Side-chain preferences of a minibinder for ATP synthase subunit delta

The starting design was a 94-residue minibinder that laid a long loop and its second and third helices against ATP synthase subunit delta from Chloroflexota, or possibly one domain of that protein. All structures and binding outcomes described here were computed, with binding judged from modelled interfaces rather than measured.

Target sequence: MALGRSGARYAQALFELASQESNYEGWLNELIEVQEVLSNQDFKNLLNHAEVSVEQKHSAVEEAFNDNHQMIKNLVLLLIKNSATDCINDLVENYENLLDIHFGRQRIEVTTAVALDAAQITSMTEVVRQIVDKEVVLDSHVDESIIGGVVIRIGDQLLDGSIKTQLNDMRKAIKSGVI

Starting design: MLEKLLKLIKKIKPKPKFFSSSNNKILAKLLDLMFDQFAKYFEEHVDDIDEEEEELIFAAYIHNLFYFVDGDDNFDIFLKYAERFEEYKEERRR

Backbone model:
Amino acid sequence: MALGRSGARYAQALFELASQESNYEGWLNELIEVQEVLSNQDFKNLLNHAEVSVEQKHSAVEEAFNDNHQMIKNLVLLLIKNSATDCINDLVENYENLLDIHFGRQRIEVTTAVALDAAQITSMTEVVRQIVDKEVVLDSHVDESIIGGVVIRIGDQLLDGSIKTQLNDMRKAIKSGVI
Amino acid sequence: MLEKLLKLIKKIKPKPKFFSSSNNKILAKLLDLMFDQFAKYFEEHVDDIDEEEEELIFAAYIHNLFYFVDGDDNFDIFLKYAERFEEYKEERRR
């Protein structure tokens, strides 16, 4: 029973089914679409409304996900039945993690002050791949406030090589009388 | 000037040992990217940065190099990028 509110359990079940069709990435793409649709407040209100019949909810899912795999539609209906549509974000996150474990991949978040061009993304990916000795998926972000340098997140490790942080460290050292 | 900055930077807390399994080629690639990002930032903000800010940001860049260069064996890499930075600074002031 309470299984139905755990995004991790839904993700594990779906991942096992995806393995039978060898289509892990295709199902991830569809899950992201589901996540986007379920974030719509009007759609959420419809699916969570106690007076809306199961048949009406089924019709709404069929219309919203007409082009999606039947198993994805079945997943959405199961989330509705278990009052677990709010776990979709946790579900997608857990499914992505299962993918990464299965394929031996490491997701890396890189933040720079100026957008990375294609050559720089390739170079950064190679750097990180040699550090972690895994296939790498690089997620690039821009934050002009760091001025320069890079901030790299690898799992629970953070390499903060930003100019902003260095400036703050230098200001603290000056105020403390170290210099 | 470089010697004074080195003394200042060495008094500040050391970086976590993220690159302690030192492959100098990997470190060099990261430092190249960081220099390119730094130069692009200045090109995009040429009208927003005054001379005093420029000097402070340059000092922060040198300090940042110490965050990635760990140990005496990597001092040559530090000098390479510090000198590249000084050359860039001179070209801007032309």
């Amino acid at each position: 029973m309470a299984l139905g509110r755990s995004g991790a359990r839904y993700a594990q079940a779906l991942f096992e089914l995806a393995s039978q069709e060898s289509n892990y990435e295709g199902w991830l793409n569809e899950l992201i679409e589901v996540q986007e649709v379920l974030s719509n407040q009007d759609f959420k209100n419809l699916l969570n409304h106690a007076e809306v019949s199961v048949e009406q909810k089924h019709s709404a899912v069929e219309e919203a996900f007409n082009d999606n795999h039947q198993m994805i539609k079945n997943l959405v209906l199961l989330l509705i039945k278990n009052s677990a549509t709010d776990c979709i974000n946790d579900l997608v996150e857990n499914y992505e993690n299962l993918l990464d474990i299965h394929f031996g991949r490491q997701r890396i978040e890189v933040t720079t002050a100026v957008a990375l061009d294609a050559a720089q993304i390739t170079s950064m990916t190679e750097v990180v791949r040699q550090i972690v000795d895994k296939e790498v998926v690089l997620d690039s972000h821009v934050d002009e406030s760091i001025i320069g340098g890079v901030v790299i997140r690898i799992g629970d490790q953070l390499l903060d090589g930003s100019i902003k942080t260095q400036l703050n460290d230098m200001r603290k050292a000056i105020k403390s009388g170290v210099i | 000037m470089l010697e004074k900055l080195l003394k200042l930077i060495k008094k500040i807390k050391p970086k976590p040992k993220f690159f302690s399994s030192s492959n100098n080629k990997i470190l060099a690639k990261l430092l190249d990217l960081m220099f390119d990002q730094f130069a692009k930032y200045f090109e995009e903000h040429v009208d927003d940065i005054d001379e005093e800010e420029e000097e402070l940001i340059f000092a922060a860049y040198i300090h940042n190099l110490f965050y990635f260069v760990d140990g005496d064996d990597n001092f040559d890499i530090f000098l390479k990028y510090a000198e590249r930075f000084e050359e860039y600074k001179e070209e801007r002031r032309r």

Below, residues numbered up to 94 belong to the binder and those above 110 to the target. In the starting model, the binder's loop placed Phe18 against target Ile131 and Leu159. Helix 2 ran along the target helix bearing Gln120, Met124 and Val127, while helix 3 covered Ile163, Gln166, Leu167 and Met170. Each variant was made from, and compared with, the best design so far, termed the reference.

The first variant combined p.Ser22Leu and p.Leu33Ile. Ser22, in the loop, had no stable partner, while Leu33 in helix 2 lay against target Leu116, Gln120 and Met124. The variant was predicted to bind far more tightly than the starting design and became the reference. Leu22 settled against Gln130 and Ile131, and Ile33 kept Gln120 and Met124. Covering nonpolar surface with a previously idle position plausibly helped, although neither mutation was tested alone.

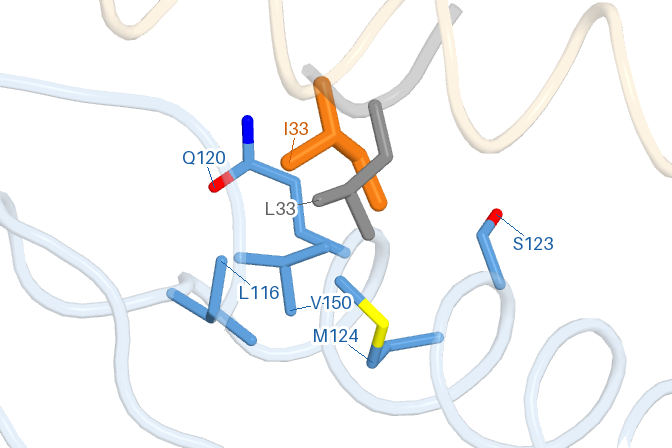
The p.Leu33Ile site near Leu116, Gln120 and Met124, with the old side chain gray, the new one orange and target residues blue. Throughout, dashed lines are the polar contacts of just the one model drawn; the text follows the consensus of the predictions, so the two can differ.

Next came p.Lys13His and p.Ala59Met. Loop residue Lys13 had hydrogen-bonded to the backbone of target Asp160, and Ala59 in helix 3 had touched Met170. Taken together, the mutations appeared neutral for predicted binding and were not retained. His13 kept the backbone bond and reached Thr165 and Asp169, but Met59 only grazed Met170, suggesting that its extra length found little use.

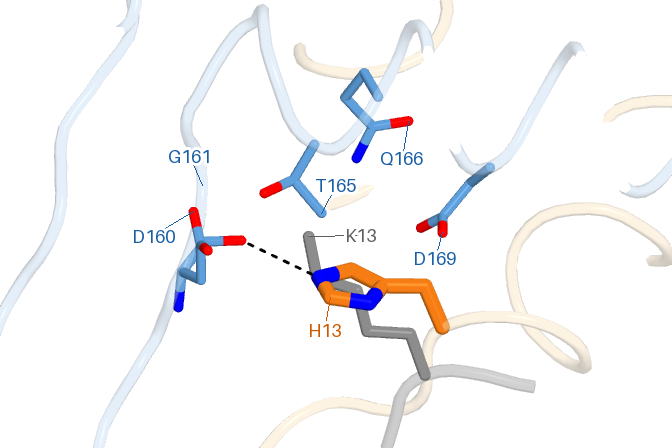
The p.Lys13His site with target Asp160, Thr165 and Asp169.

The third variant carried p.Phe18Leu and p.Gln37Asn. Phe18 had spanned target Ile131, Ile154 and Gln157 to Leu159, while Gln37 in helix 2 bonded to the backbone of Ala113 and Val114. The pair left the modelled hold on the target about as it was, and the reference stood. Asn37 preserved those bonds, whereas Leu18 retained only Leu159. New contacts, including binder Phe19 with target Ile152, may have compensated.

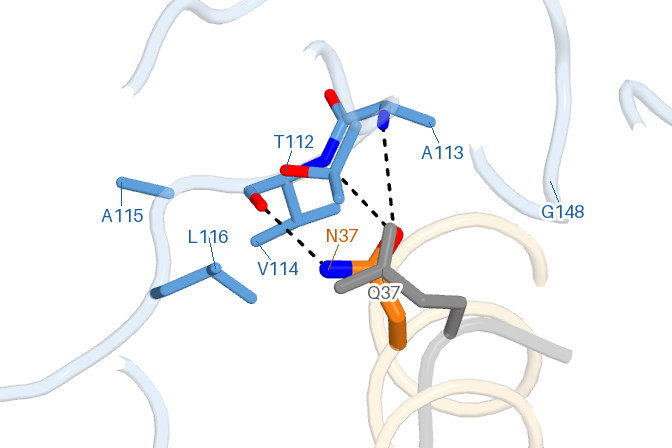
The p.Gln37Asn site with target Ala113, Val114 and Ala115.

The mutations p.Ile26Asn, p.His63Arg and p.Asn64Thr followed. Ile26 in helix 2 had rested on target Glu126, Val127 and Gln130. In helix 3, His63 had hydrogen-bonded to Gln166, and Asn64 had bonded to the Gly161 backbone while touching Ile163 and Gln166. Predicted binding surpassed that of the reference, and all three were carried forward. Asn26 gained a hydrogen bond to Gln130, Arg63 kept the Gln166 bond while extending to Met170, and Thr64 lay against Gly161. The added polar pairing and arginine's reach may have outweighed the lost backbone bond.

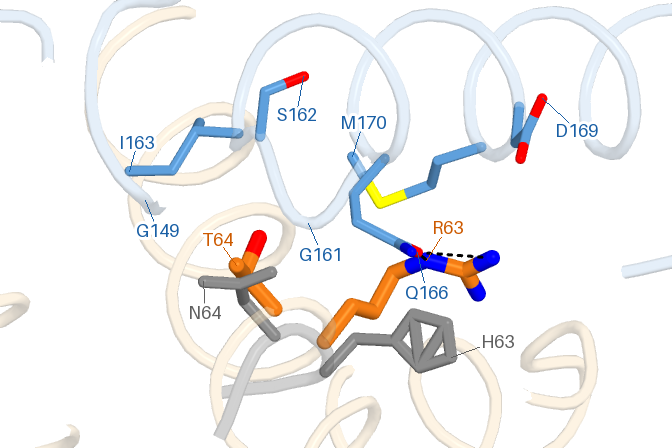
The p.Asn64Thr and p.His63Arg sites with target Gly161, Ile163, Gln166 and Met170.

The fifth variant introduced p.Asn26Lys, p.Lys40Leu and p.Glu53Gly. Asn26 had contacted target Val127 and Gln130, Lys40 in helix 2 had touched Val114, and Glu53 in helix 3 had formed a salt bridge with Arg171. The variant was expected to bind about as well as the reference, which was kept. Lys26 lay along Glu126, Val127 and Gln130, Leu40 still met Val114, and Gly53 had no steady partner. Neither the Asn26 hydrogen bond nor the salt bridge therefore seemed essential.

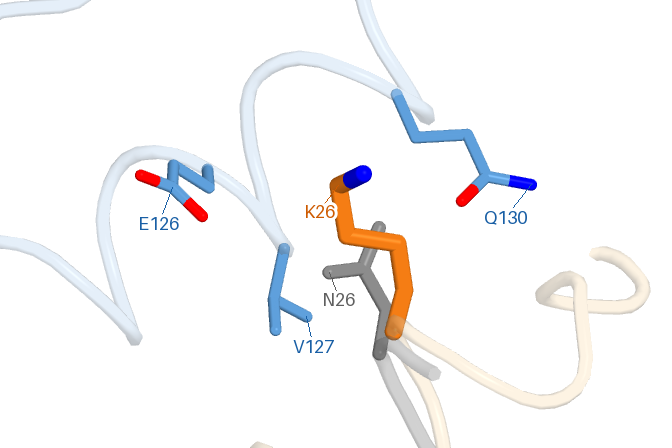
The p.Asn26Lys site with target Glu126, Val127 and Gln130.

Another variant paired p.Asn23Ser with p.Ala59Glu. Loop residue Asn23 had touched target Gln130 and bonded to it through its own backbone, while Ala59 met Met170. Jointly, the mutations appeared to favor binding in the model, and this variant became the reference. Ser23 kept the backbone bond and added one from its hydroxyl, while Glu59 remained against Met170. A short polar side chain may suit the Gln130 amide, but the contribution of Glu59 could not be separated.

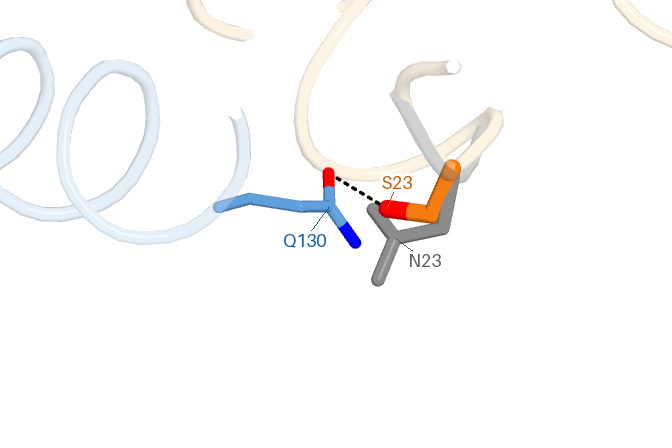
The p.Asn23Ser site with target Gln130.

The seventh variant comprised p.Asp36Glu, p.Phe38Lys and p.Phe68His. In helix 2, Asp36 had hydrogen-bonded to target Gln120 and Phe38 had touched Ile163; in helix 3, Phe68 had covered Val150, Leu159 and Gly161. These changes left the predicted hold far looser and were discarded. The binder could not be placed reliably, so its new contacts were unknown. Putting charged or polar groups where phenylalanines had covered nonpolar surface was a likely cause.

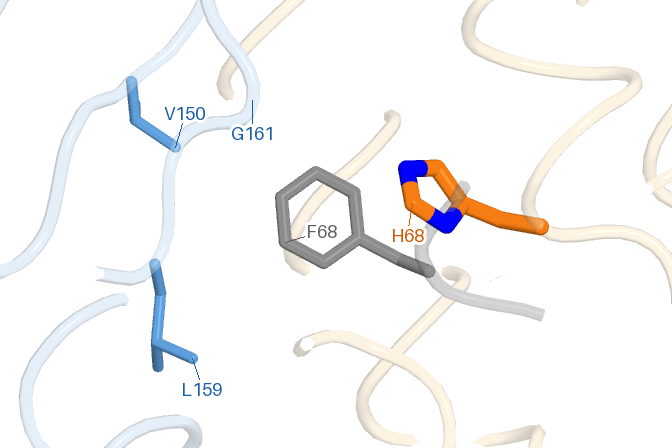
The p.Phe68His site with target Val150, Leu159 and Gly161.

In the next variant, p.Pro16Leu accompanied p.Lys29Arg. Loop residue Pro16 had lain on target Leu159, and Lys29 in helix 2 had touched Ser123 and formed a salt bridge with Glu126. Computed binding trailed that of the reference, which remained in place. Leu16 scarcely reached Leu159, and Arg29 touched Ser123 and Glu126 without the bridge. Binder Lys13 also lost a salt bridge to target Asp169, perhaps because the loop was less constrained without proline.

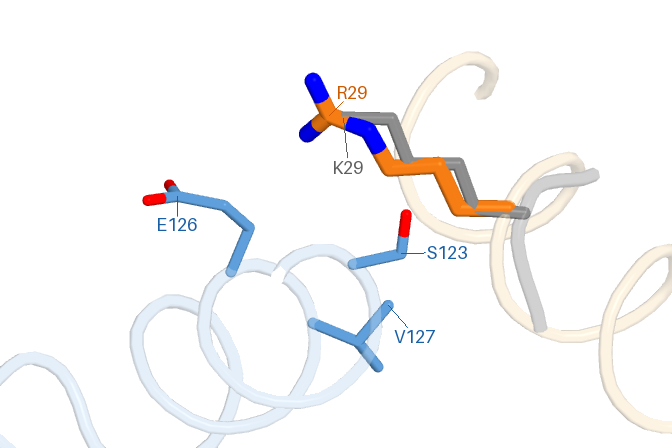
The p.Lys29Arg site with target Ser123, Glu126 and Val127.

The ninth variant shortened neighboring side chains through p.Lys29Ala and p.Leu30Val. Lys29 had paired with target Glu126, and Leu30 had rested on Met124 and Val127. The variant was predicted to bind less tightly than the reference and was set aside. Ala29 made only glancing contact, and Val30 kept Val127 but lost Met124. Both were probably too short to span the gap to the target helix.

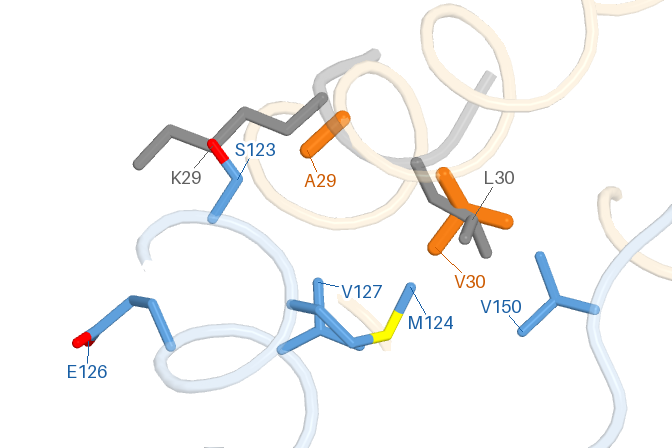
The p.Leu30Val and p.Lys29Ala sites with target Ser123, Met124, Glu126 and Val127.

The mutations p.Lys40Arg and p.Ile57Leu were then examined. Lys40 had touched target Val114, while Ile57 in helix 3 had brushed Ile147, Ile163 and Leu167. In combination they appeared to disfavor predicted binding and were not adopted. Arg40 still met Val114 and Leu57 lay against Ile147, so the local contacts did not explain the decline. Farther away, binder Phe18 lost target Ile131 and Leu158.

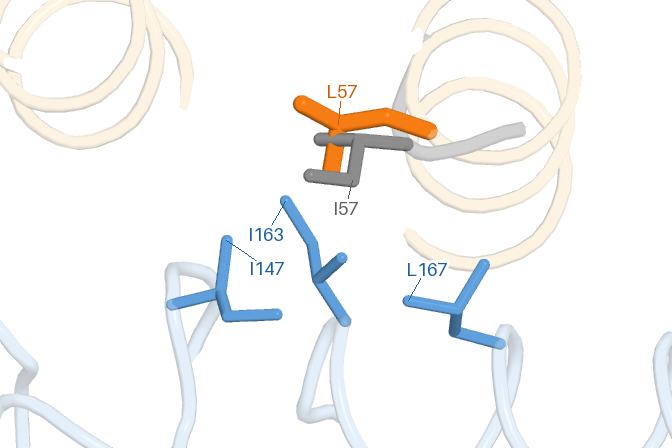
The p.Ile57Leu site with target Ile147, Ile163 and Leu167.

The eleventh variant brought together p.Ser21Asp, p.Lys29Ala and p.Arg63Lys. Loop residue Ser21 had only skimmed target Gln130, Lys29 had bridged to Glu126, and Arg63 had bonded to Gln166 while touching Met170. The set left the modelled hold far looser, and the reference was unchanged. Asp21 gained a bond from its backbone to Gln130, but Ala29 lost the salt bridge, and Lys63 touched Gln166 and Met170 without a hydrogen bond. Losing polar anchors on both helices may have accounted for the large decline.

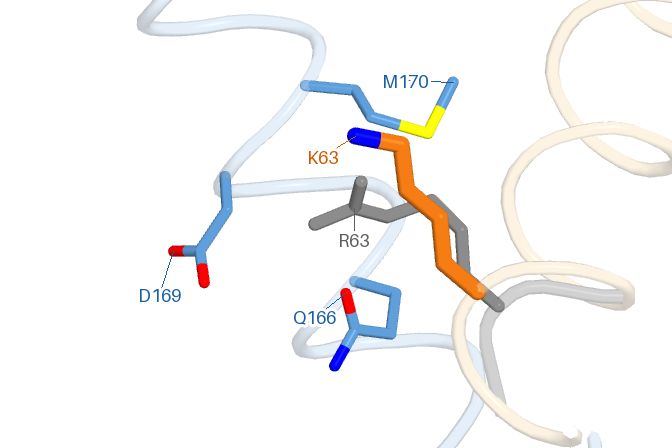
The p.Arg63Lys site with target Gln166, Asp169 and Met170.

A further variant contained p.Asp36Phe and p.Ile57Met. Asp36 had hydrogen-bonded to target Gln120, and Ile57 had sat lightly against Ile147, Ile163 and Leu167. Predicted binding fell far short of that of the reference, and neither mutation was kept. Phe36, unable to make the bond, hardly met Gln120, and Met57 remained marginal. The lost bond may have mattered, as may the loop contacts lost with target Leu158, Leu159 and Val178.

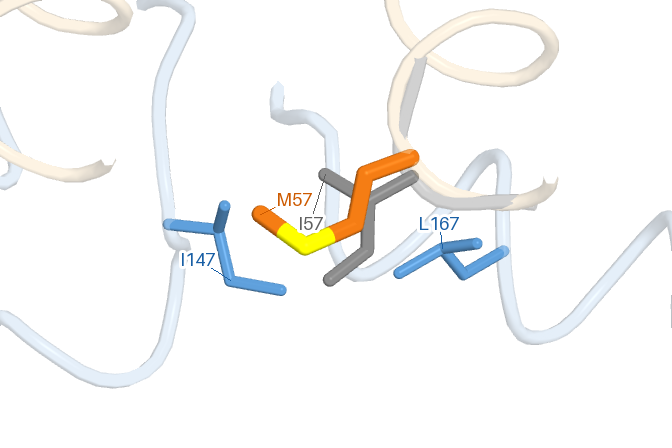
The p.Ile57Met site with target Ile147 and Leu167.

The thirteenth variant joined p.Phe18Leu to p.Leu30Phe. Phe18 had covered the patch around target Ile154 and Leu159, and Leu30 had contacted Met124 and Val127. The variant was expected to bind less tightly than the reference and was dropped. Leu18 touched only Gln157, while Phe30 reached additionally to Val150 and Ile152. Since p.Phe18Leu had been tolerated in an earlier combination, the bulk of Phe30 may have unsettled the fit; binder Met34 and Thr64 also lost contacts.

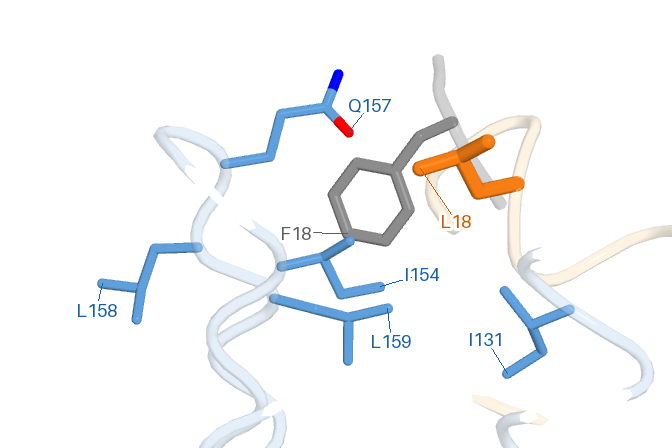
The p.Phe18Leu site with target Ile131, Ile154, Gln157, Leu158 and Leu159.

Next, p.Lys40Arg was combined with p.Arg63Trp. Lys40 had lain against target Val114, and Arg63 had touched Gln166 and Met170, bonding to the former. Together, the mutations appeared unfavorable for computed binding and were not carried forward. Arg40 kept Val114, and Trp63 covered Gln166 and Met170 but, like lysine, made no hydrogen bond. That loss was a plausible cause, although Arg40 had also featured in another variant predicted to be weaker.

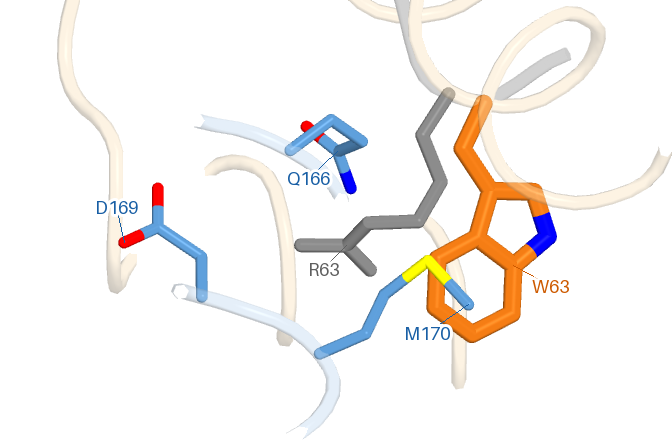
The p.Arg63Trp site with target Gln166, Asp169 and Met170.

The fifteenth variant carried p.Ile33Arg, p.Gln37Arg and p.Leu56Val. Ile33 had rested on target Gln120 and Met124, and Gln37 had bonded to Gln120 and the backbone of Val114 and Ala115. Leu56 in helix 3 had grazed Leu167, Met170, Arg171 and Ile174. The mutations left the predicted hold far looser and were rejected. The binder shifted, with Arg33 bonding to the Ala115 backbone, Arg37 forming a salt bridge with Glu144 and Val56 touching Met170. The long, charged arginines probably could not fit the original arrangement.

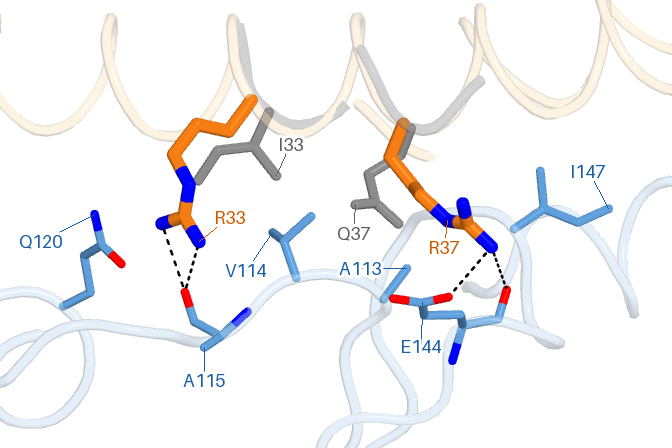
The p.Gln37Arg and p.Ile33Arg sites with target Val114, Ala115, Gln120 and Glu144, the old binder superposed on the new pose.

The mutations p.Leu22Arg and p.Leu56Met were also paired. Leu22 had covered target Val127, Gln130 and Ile131, whereas Leu56 had only light contacts around Leu167 and Met170. Modelled binding lagged far behind that of the reference, which was retained. Met56 lay against Leu167 and Met170, but Arg22 found no stable partner, and neighboring Ser23 lost its backbone bond to Gln130. Together with the first variant, this suggested that position 22 served as a hydrophobic anchor.

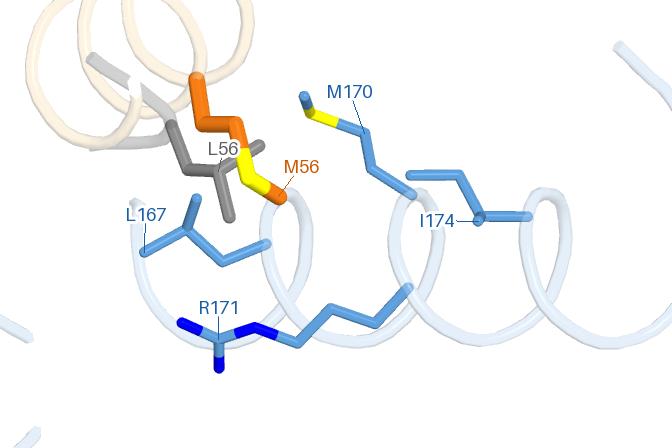
The p.Leu56Met site with target Leu167, Met170, Arg171 and Ile174.

The best design overall was thus the sixth variant, carrying p.Ser22Leu, p.Asn23Ser, p.Ile26Asn, p.Leu33Ile, p.Ala59Glu, p.His63Arg and p.Asn64Thr. Its interface was modelled with confidence, and its predicted binding far exceeded that of the starting design.

Final design: MLEKLLKLIKKIKPKPKFFSSLSNKNLAKLLDIMFDQFAKYFEEHVDDIDEEEEELIFEAYIRTLFYFVDGDDNFDIFLKYAERFEEYKEERRR

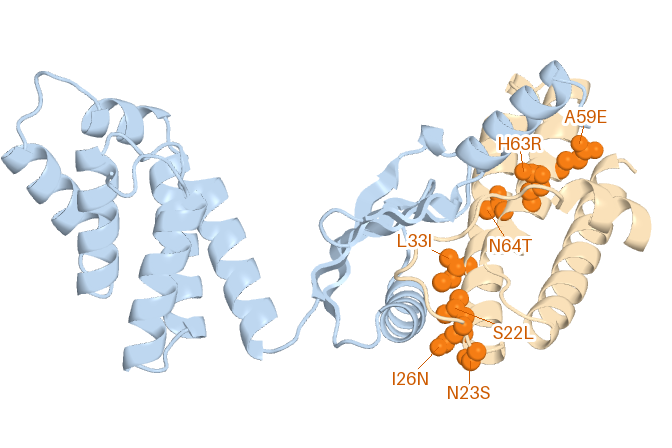
The whole final complex, with the target pale blue, the binder pale orange and side chains differing from the start as orange spheres.

Although mutations were always tested in groups, the predictions favored a binder that covered the target's nonpolar patches with well-fitted side chains: leucine at 22 against Val127 and Ile131, leucine at 30 and isoleucine at 33 against Met124, and phenylalanines at 38 and 68 against Ile163 and Leu159. Around these, they favored polar partners, namely Ser23 for target Gln130, Lys29 for Glu126, Asp36 and a small amide at 37 for the region from Val114 to Gln120, and Arg63 for Gln166. Binder positions 13, 26, 53 and 59 seemed more permissive. The predictions argued against charges at positions 22, 33 and 38, arginine at 37 or 40, resizing Leu30, replacing Pro16 or Ile57, and giving up the polar bonds made by positions 29, 36 and 63.